Designing a minibinder against a Rhodococcus PTS sugar transporter subunit IIA

The binder covers a patch on subunit IIA of a Rhodococcus PTS sugar transporter, made up of one face of a helix near the C terminus, the end of another helix and the neighbouring loops. The binder is a helical protein of 75 residues that meets this surface with its first and third helices. All structures and binding effects described here come from computation, not from measurement.

Target sequence: MSTFQIPLCVVPDLVFINPEATHRTTLLTQLATRAHTLGYVHDTYSDALLAREEQFPTGVPSATPAAIPHADPSLVKKPGLGVALLPEPLTFEKMGAPGQHVDVHLVLLLLVTEPDDQAAVLARVVGMLQRDNLIEELRSRRDAHAVAQTIQLFLT

Starting binder sequence: MKNKSNVKLLVKFVLLLKRRATDEKEARRIFEEFQKKLKEEDDGDPSTAKVFMDVLKYAFDEHIERLRKKKKKKQ

Co-folded model of the target and the binder:
């Protein structure tokens, strides 16, 4: 029984380096649309993701500020992790403190299929966000596959 | 890594909620116990402690919503 070891597989085709989005809504739609095209989520996922971020914002003001958007696991067909590494920061509201803001260069889309596993996956990701130099290490990578591999390593 | 114990506490919290918190009263008892445990682990960076406390609360609120959905489904 694997109660602490939830596989979290970074999906290289869901890694966006320097996407052109200038607002969180546009970025989240872009991530969700790609996830749907790749068969990771149901067709209603994009609207659900946007609504959930408004209701339960996911910005984390850690050593590497990031957002960790996710929606109801019932809308996820396959588990995975999507990544957006931004050239300019986007503003998200803080997790647990809506109305307060955090500017992030990193957005991590959590695709979790089991409701009971979502908080444990979140804990692992938040732990990674406490690393010193995470954003610099990711920005030094040559392509999306290298970024995916690096994040996968840091979550293992 | 300085926050490995905090991650372990969060994971243990989620597992305990799953196994034991079949109603909101029990979920709150477990939540308050783990808030205390996280506070006892915090002997360094206050901003890191706040992040983990906020994540603990986020996980608790999600579990409460699940319990309320289960109750509605049975009706």

Every swap is made in the binder, and each variant is compared with the template, the best design up to that point. The starting binder is the first template.

The first variant is Arg19His, at a helix 1 position with no steady target contact. Predicted affinity is essentially unchanged. The histidine finds no lasting partner either, and the template keeps its arginine.

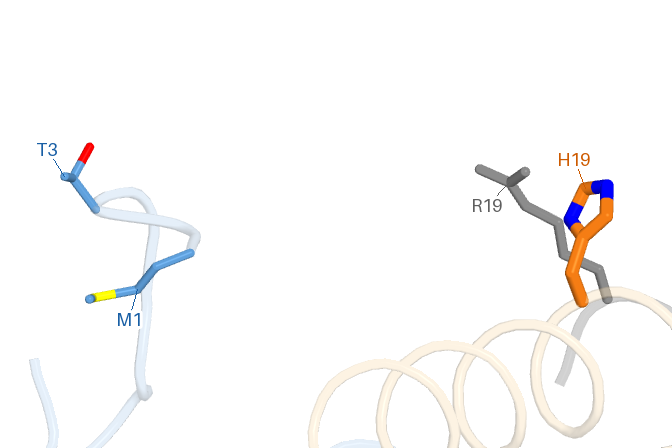
Arg19His near target Met1 and Thr3, with the old side chain in gray, the new one in orange and target residues in blue. Dashes in these pictures mark polar contacts in a single prediction; the text counts only contacts that most of the models share.

Leu15Glu replaces another helix 1 residue that has no consistent hold on the target. Predicted binding stays about the same. The glutamate only grazes target Ser2, and binder Val14 gains packing against target Ala120, but the swap is not kept.

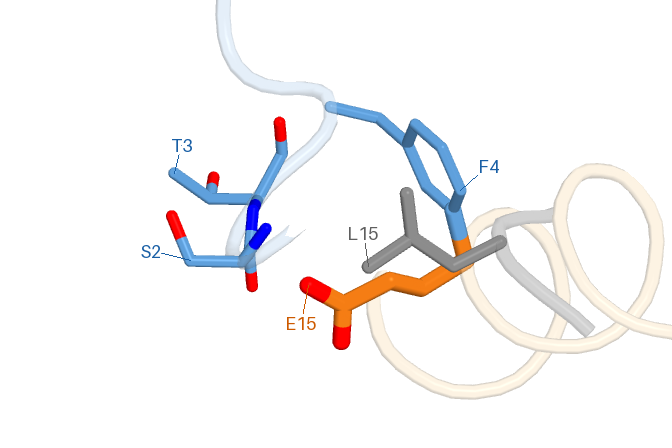
Leu15Glu with target Ser2, Thr3 and Phe4.

Lys18Arg + Phe34Ala combines a swap in helix 1, where the lysine just brushes target Asp116, with one in helix 2, where the phenylalanine makes no steady target contact. This variant is a better predicted binder and becomes the template. Arg18 lies against target Pro115 and forms a salt bridge with Asp116, while binder Lys2 gains a salt bridge to target Asp132. Ala34 stays out of the interface. Arginine's broad guanidinium group suits a carboxylate partner and offers a plausible explanation, though the two swaps are not tested separately.

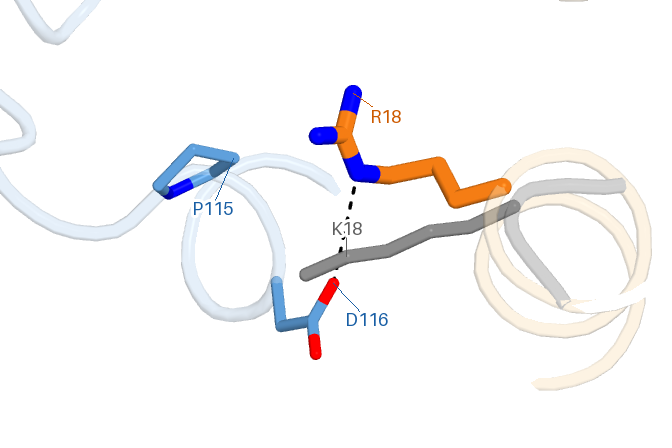
Lys18Arg with target Pro115 and Asp116, the old binder laid onto the new pose.

Phe52Asp changes a helix 3 residue that rests on target Val126. Predicted affinity decreases, and the swap is dropped. The aspartate makes no steady contact, probably because a short, charged side chain neither reaches nor suits the nonpolar surface that the ring covered.

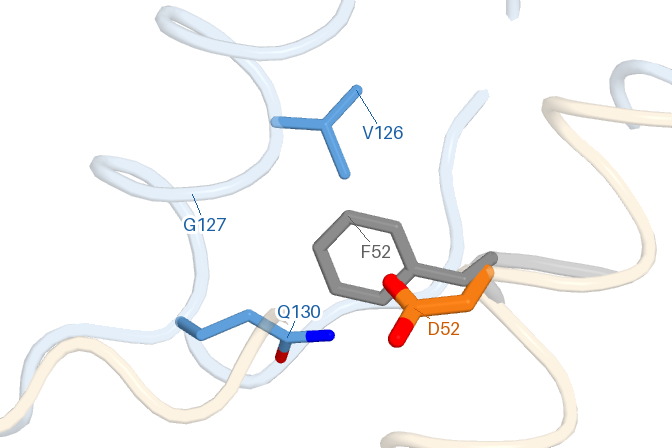
Phe52Asp with target Val126, Gly127 and Gln130.

In Lys2Ser + Arg18Leu, the outgoing lysine, in the N-terminal loop, pairs with target Asp132, and the outgoing arginine engages target Pro115 and Asp116. The variant is expected to be a weaker binder, so the template stands. Neither new residue holds the target, and the pose shifts. Binder Arg19 now packs against Pro115 and hydrogen bonds to its backbone, but binder Val7 loses target Ala123 and Arg124, and binder Leu10 loses Ala123. Removing both salt bridges may leave helix 1 poorly anchored.

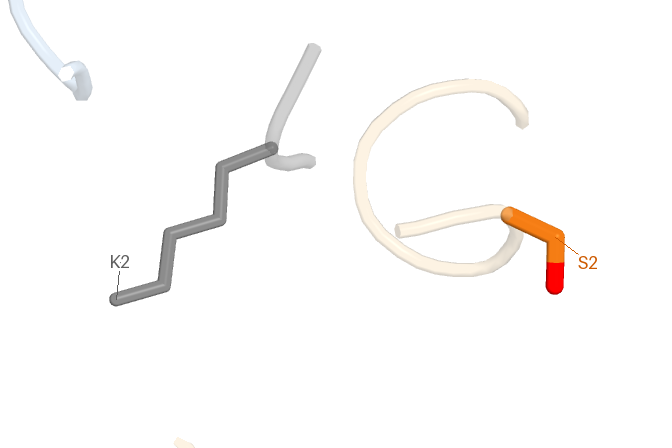
Lys2Ser, with the old binder laid onto the new pose and no target residue near enough to be drawn.

Asp54Ala shortens a helix 3 residue that skims target Met95 and Gly96. There is no real change in predicted affinity, and Asp54 stays. The alanine skims the same residues, which suggests that the carboxylate adds little. Elsewhere, binder Val51 gains contact with target Gln130, while binder Lys2, Val7 and Val11 lose contact with target Asp132, Arg124 and Ala120, respectively.

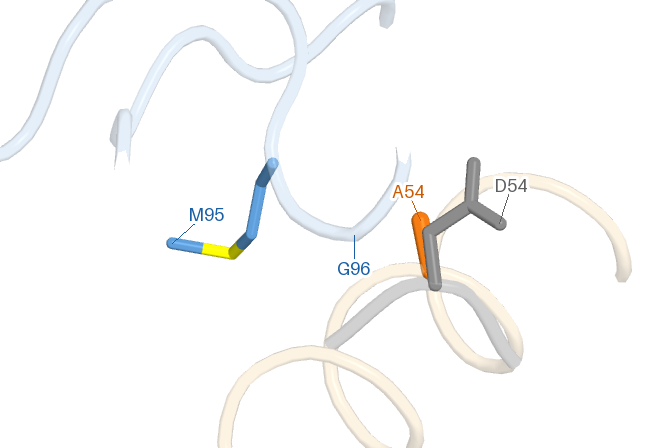
Asp54Ala with target Met95 and Gly96.

Arg18Lys + Tyr58Gly alters the arginine at target Pro115 and Asp116 together with a helix 3 tyrosine. That tyrosine hydrogen bonds to target Arg52 and His70 and sits among target Phe56, Thr58, His70, Met95 and Leu122. Predicted binding is weaker, and neither swap is retained. Lys18 hydrogen bonds to the Pro115 backbone but makes no salt bridge, Gly58 only grazes target Met95 and Gly96, and binder Lys2 loses its salt bridge. Emptying the tyrosine's pocket is a likely cost, although the lysine may contribute too.

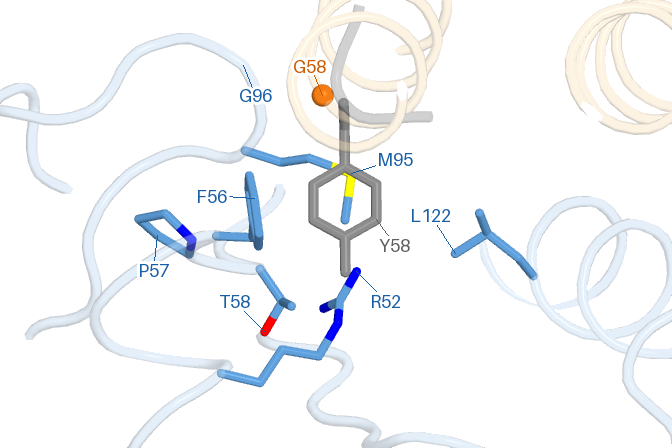
Tyr58Gly with target Arg52, Phe56, Thr58, Met95 and Leu122.

Asp61Tyr puts an aromatic ring at a helix 3 position in slight contact with target Phe56. The result is a poorer predicted binder and is set aside. The tyrosine also just brushes Phe56, so the rings gain no real packing. The contacts do not explain the decline.

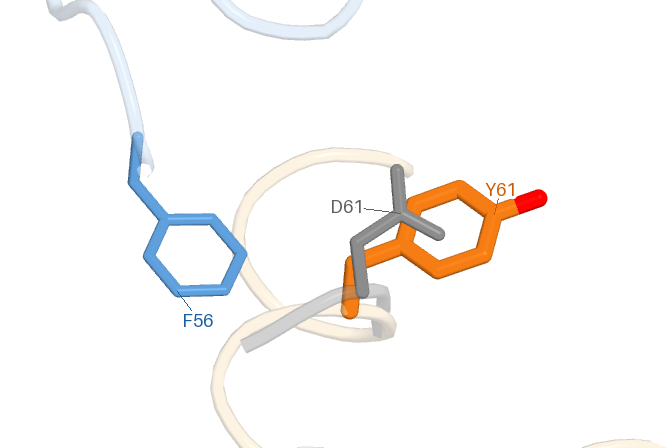
Asp61Tyr with target Phe56.

Next comes Arg19His + Lys73Ala. In the current template Arg19 forms a salt bridge with target Asp116, while Lys73, late in helix 3, has no steady target contact. Predicted affinity rises, and both swaps enter the template. His19 packs against Asp116 and hydrogen bonds to it, and Ala73 remains uninvolved. The compact ring may fit well beside Arg18, but Arg19His alone made no difference in the starting binder, so the gain could depend on the changed background or on Lys73Ala.

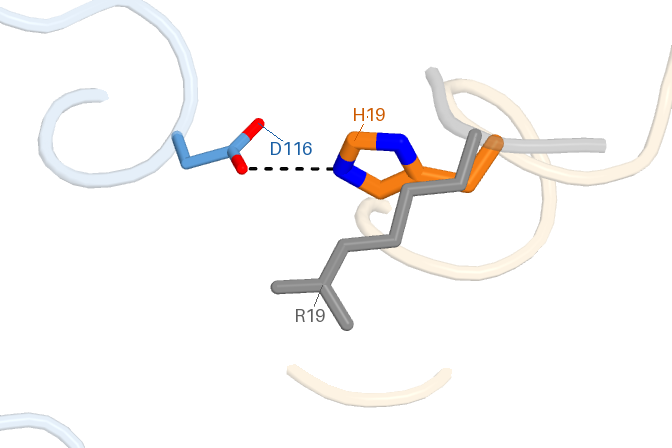
Arg19His with target Asp116.

Leu15Pro + Val55Ile involves both contact helices: Leu15 now lies against target Asp116, and Val55 against target Met95 and Val126. Predicted affinity falls sharply, and the pair is discarded. No reliable bound arrangement emerges, so new contacts cannot be assigned. Proline lacks a backbone amide hydrogen and could disrupt helix 1, and isoleucine could crowd its site, but their effects cannot be separated.

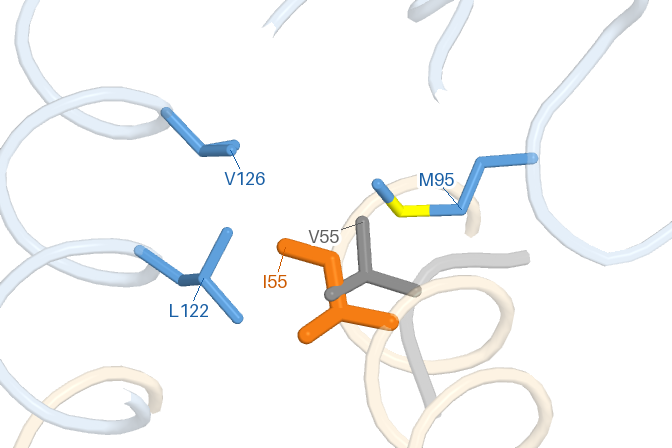
Val55Ile with target Met95, Leu122 and Val126.

Tyr58Leu + Glu62Phe replaces the pocket tyrosine, which bonds to target Arg52 and His70, and a helix 3 glutamate that forms a salt bridge with Arg52 and leans on target Phe56. This is a far poorer predicted binder and goes no further. Its placement on the target is uncertain. Neither new side chain can supply the hydrogen bonds or negative charge of the old pair, so this site probably needs more than hydrophobic bulk.

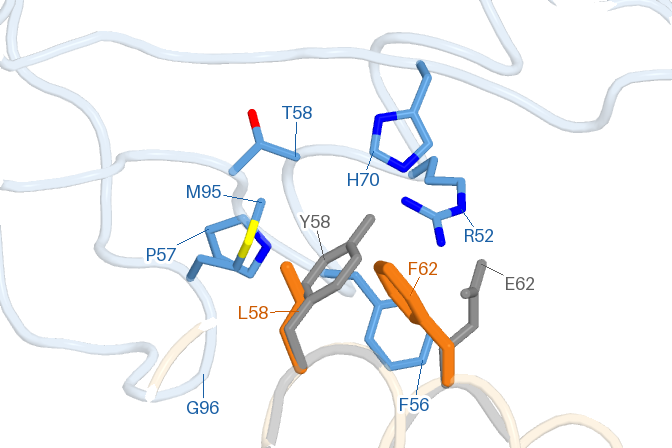
Tyr58Leu + Glu62Phe with target Arg52, Phe56, His70 and Met95, the variant laid onto the earlier design's pose.

Val51Tyr enlarges a helix 3 residue that sits against target Pro61 and Ser62. Predicted binding is much weaker, and the valine stays. The variant has no dependable pose. A likely reason is that the target loop leaves too little room for a tyrosine ring.

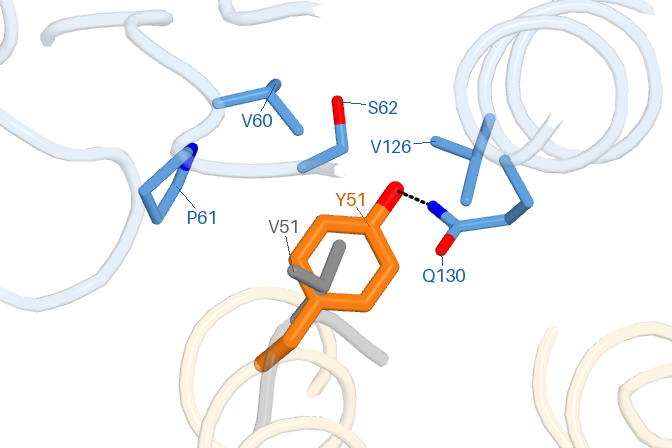
Val51Tyr with target Val60, Pro61, Ser62, Val126 and Gln130.

Val7Glu introduces a charge in helix 1, where the valine contacts target Ala123 and Arg124. Predicted affinity increases, making this the new template. Glu7 forms a salt bridge with Arg124 while packing against target Ala123 and Gly127, and binder Val11 gains contact with target Ala119. Glutamate seems to serve both needs here, with methylenes for the helix surface and a carboxylate for the arginine. The gain comes even though binder Lys4 now brings a like charge close to Arg124.

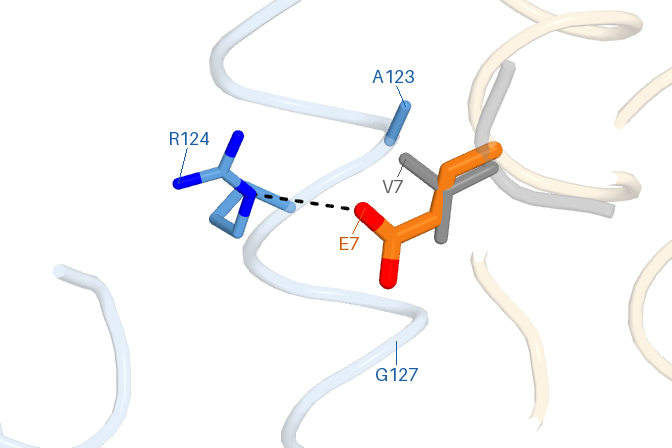
Val7Glu with target Ala123, Arg124 and Gly127.

Asp61Asn + Glu65Gln turns two helix 3 acids into amides. Asp61 lightly touches target Phe56 and Gly96, and Glu65 packs on Phe56 and hydrogen bonds to target Gln55. The variant is expected to be a weaker binder and is not adopted. Asn61 still grazes Phe56 and Gln65 still packs on it, but the bond to Gln55 is gone. That loss may matter, as may the lost charge, since Asp61Tyr also removed an acid and lowered predicted affinity.

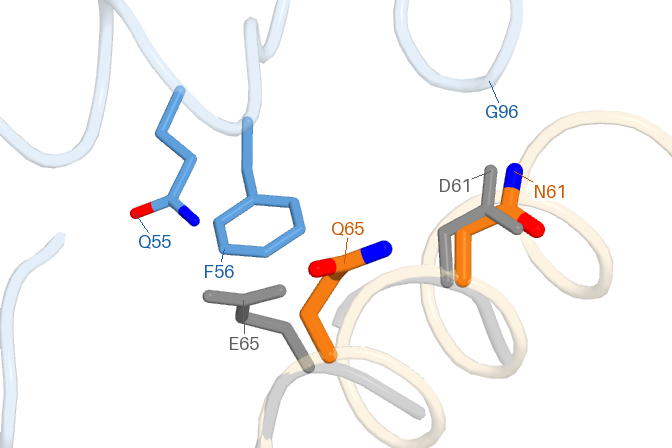
Asp61Asn + Glu65Gln with target Gln55, Phe56 and Gly96.

Leu10Ile + Asp54His changes a helix 1 leucine resting on target Ala123 and the aspartate that skims target Met95 and Gly96. Predicted affinity holds about level, and the template is unchanged. Ile10 keeps the Ala123 contact. His54 packs against target Pro61, Lys94 and Met95 and hydrogen bonds to the Met95 backbone, but binder Val55 loses Met95. The new contacts may simply offset the lost one.

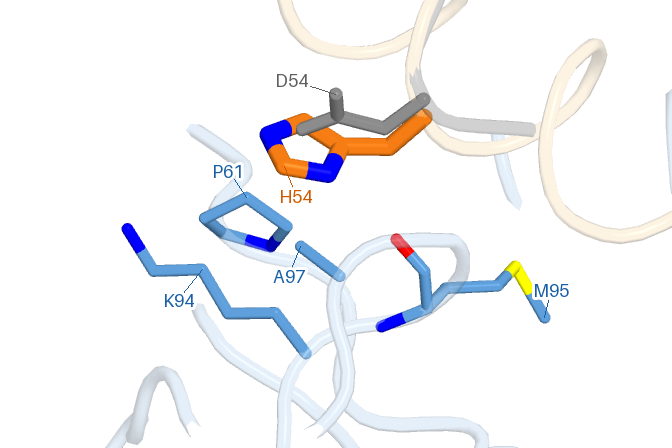
Asp54His with target Pro61, Lys94, Met95 and Ala97.

Val14Met lengthens a helix 1 side chain that contacts target Ala119. Predicted binding is stronger, and the methionine joins the template. It keeps Ala119 and also reaches target Leu122, while binder Leu15 gains packing on Ala119. The long, flexible side chain probably fills nonpolar space beyond the reach of valine.

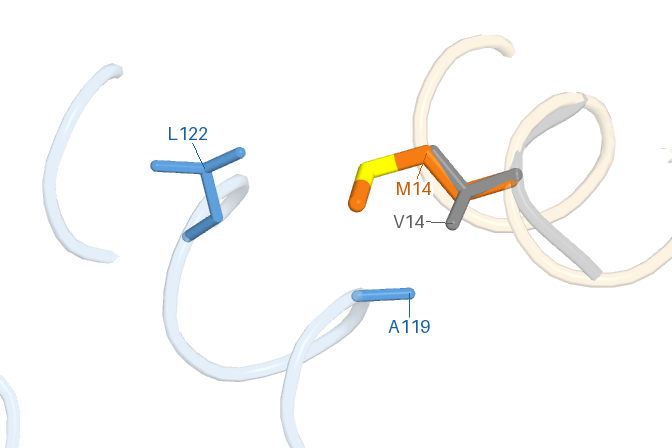
Val14Met with target Ala119 and Leu122.

Val55Leu enlarges the helix 3 valine, now nestled among target Met95, Leu122 and Val126. Predicted affinity falls, so Val55 is retained. The leucine keeps Met95 and Val126 but loses Leu122, and binder Leu15 loses target Ala119. The site appears to be sized for valine, which also fits the poor prediction for the variant containing Val55Ile.

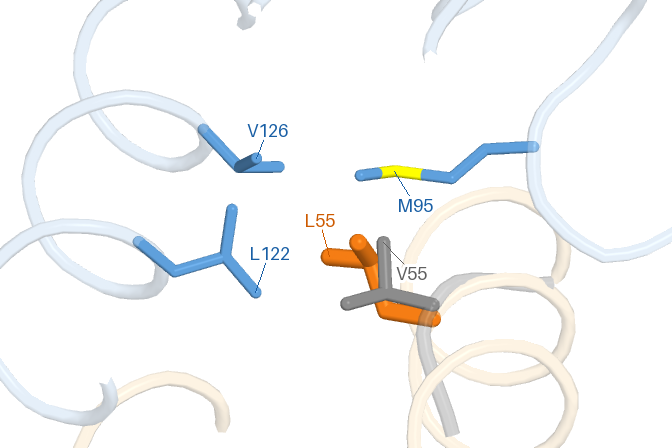
Val55Leu with target Met95, Leu122 and Val126.

Thr48Val + Lys69Ala replaces two helix 3 residues that make only glancing contact, with target Gln130 and Gln55 respectively. Predicted binding is much the same, and the swaps are left out. Val48 packs against Gln130, Ala69 has no steady contact, and binder Glu65 loses its hydrogen bond to Gln55. Gain and loss may cancel, or that bond may count for little on its own.

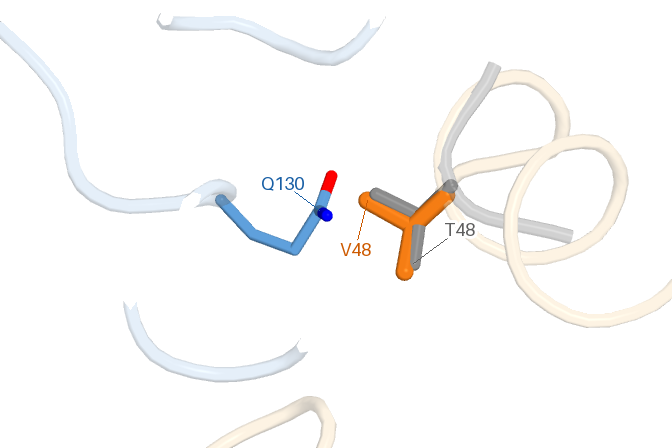
Thr48Val with target Gln130.

The best design overall is the template completed by Val14Met, carrying Val7Glu + Val14Met + Lys18Arg + Arg19His + Phe34Ala + Lys73Ala. It is a far better predicted binder than the starting design, and its interface is modelled with confidence.

Final binder sequence: MKNKSNEKLLVKFMLLLRHRATDEKEARRIFEEAQKKLKEEDDGDPSTAKVFMDVLKYAFDEHIERLRKKKKAKQ

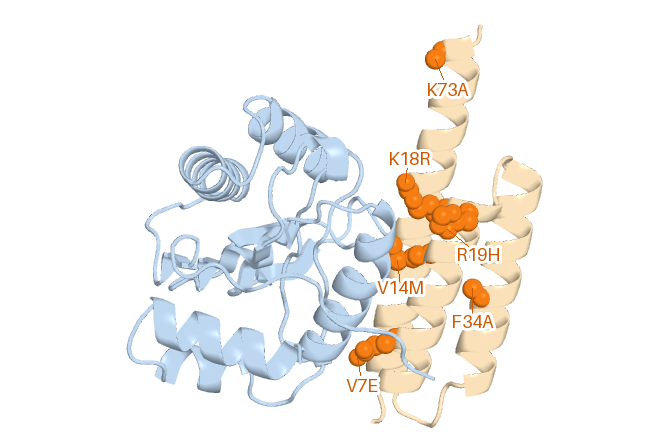
The final complex, with the target in pale blue, the binder in pale orange and the side chains that differ from the start as orange spheres.

Along binder helix 1, the predictions favor a nonpolar middle with a charge pair at each end. Leu10, Val11, Met14 and Leu15 cover target Ala119, Leu122 and Ala123, with the reach of methionine preferred to valine at 14. Glu7 pairs with target Arg124, and Arg18 and His19 meet target Asp116, though the evidence for those last two comes from combined swaps.

Along binder helix 3, the predictions favor the original residues: compact valines at 51 and 55, phenylalanine at 52 against target Val126, tyrosine at 58 bonding to target Arg52 and His70, and acids at 61, 62 and 65 around target Phe56, with Glu62 paired to Arg52. Position 54 tolerates change, and extra contacts there or at 48 bring no clear predicted benefit in the combinations tried. The changes to avoid are added bulk at 51 or 55, aspartate at 52, tyrosine at 61 and, judging from combined swaps, proline within helix 1 or the removal of the polar groups at 18, 58 and 62.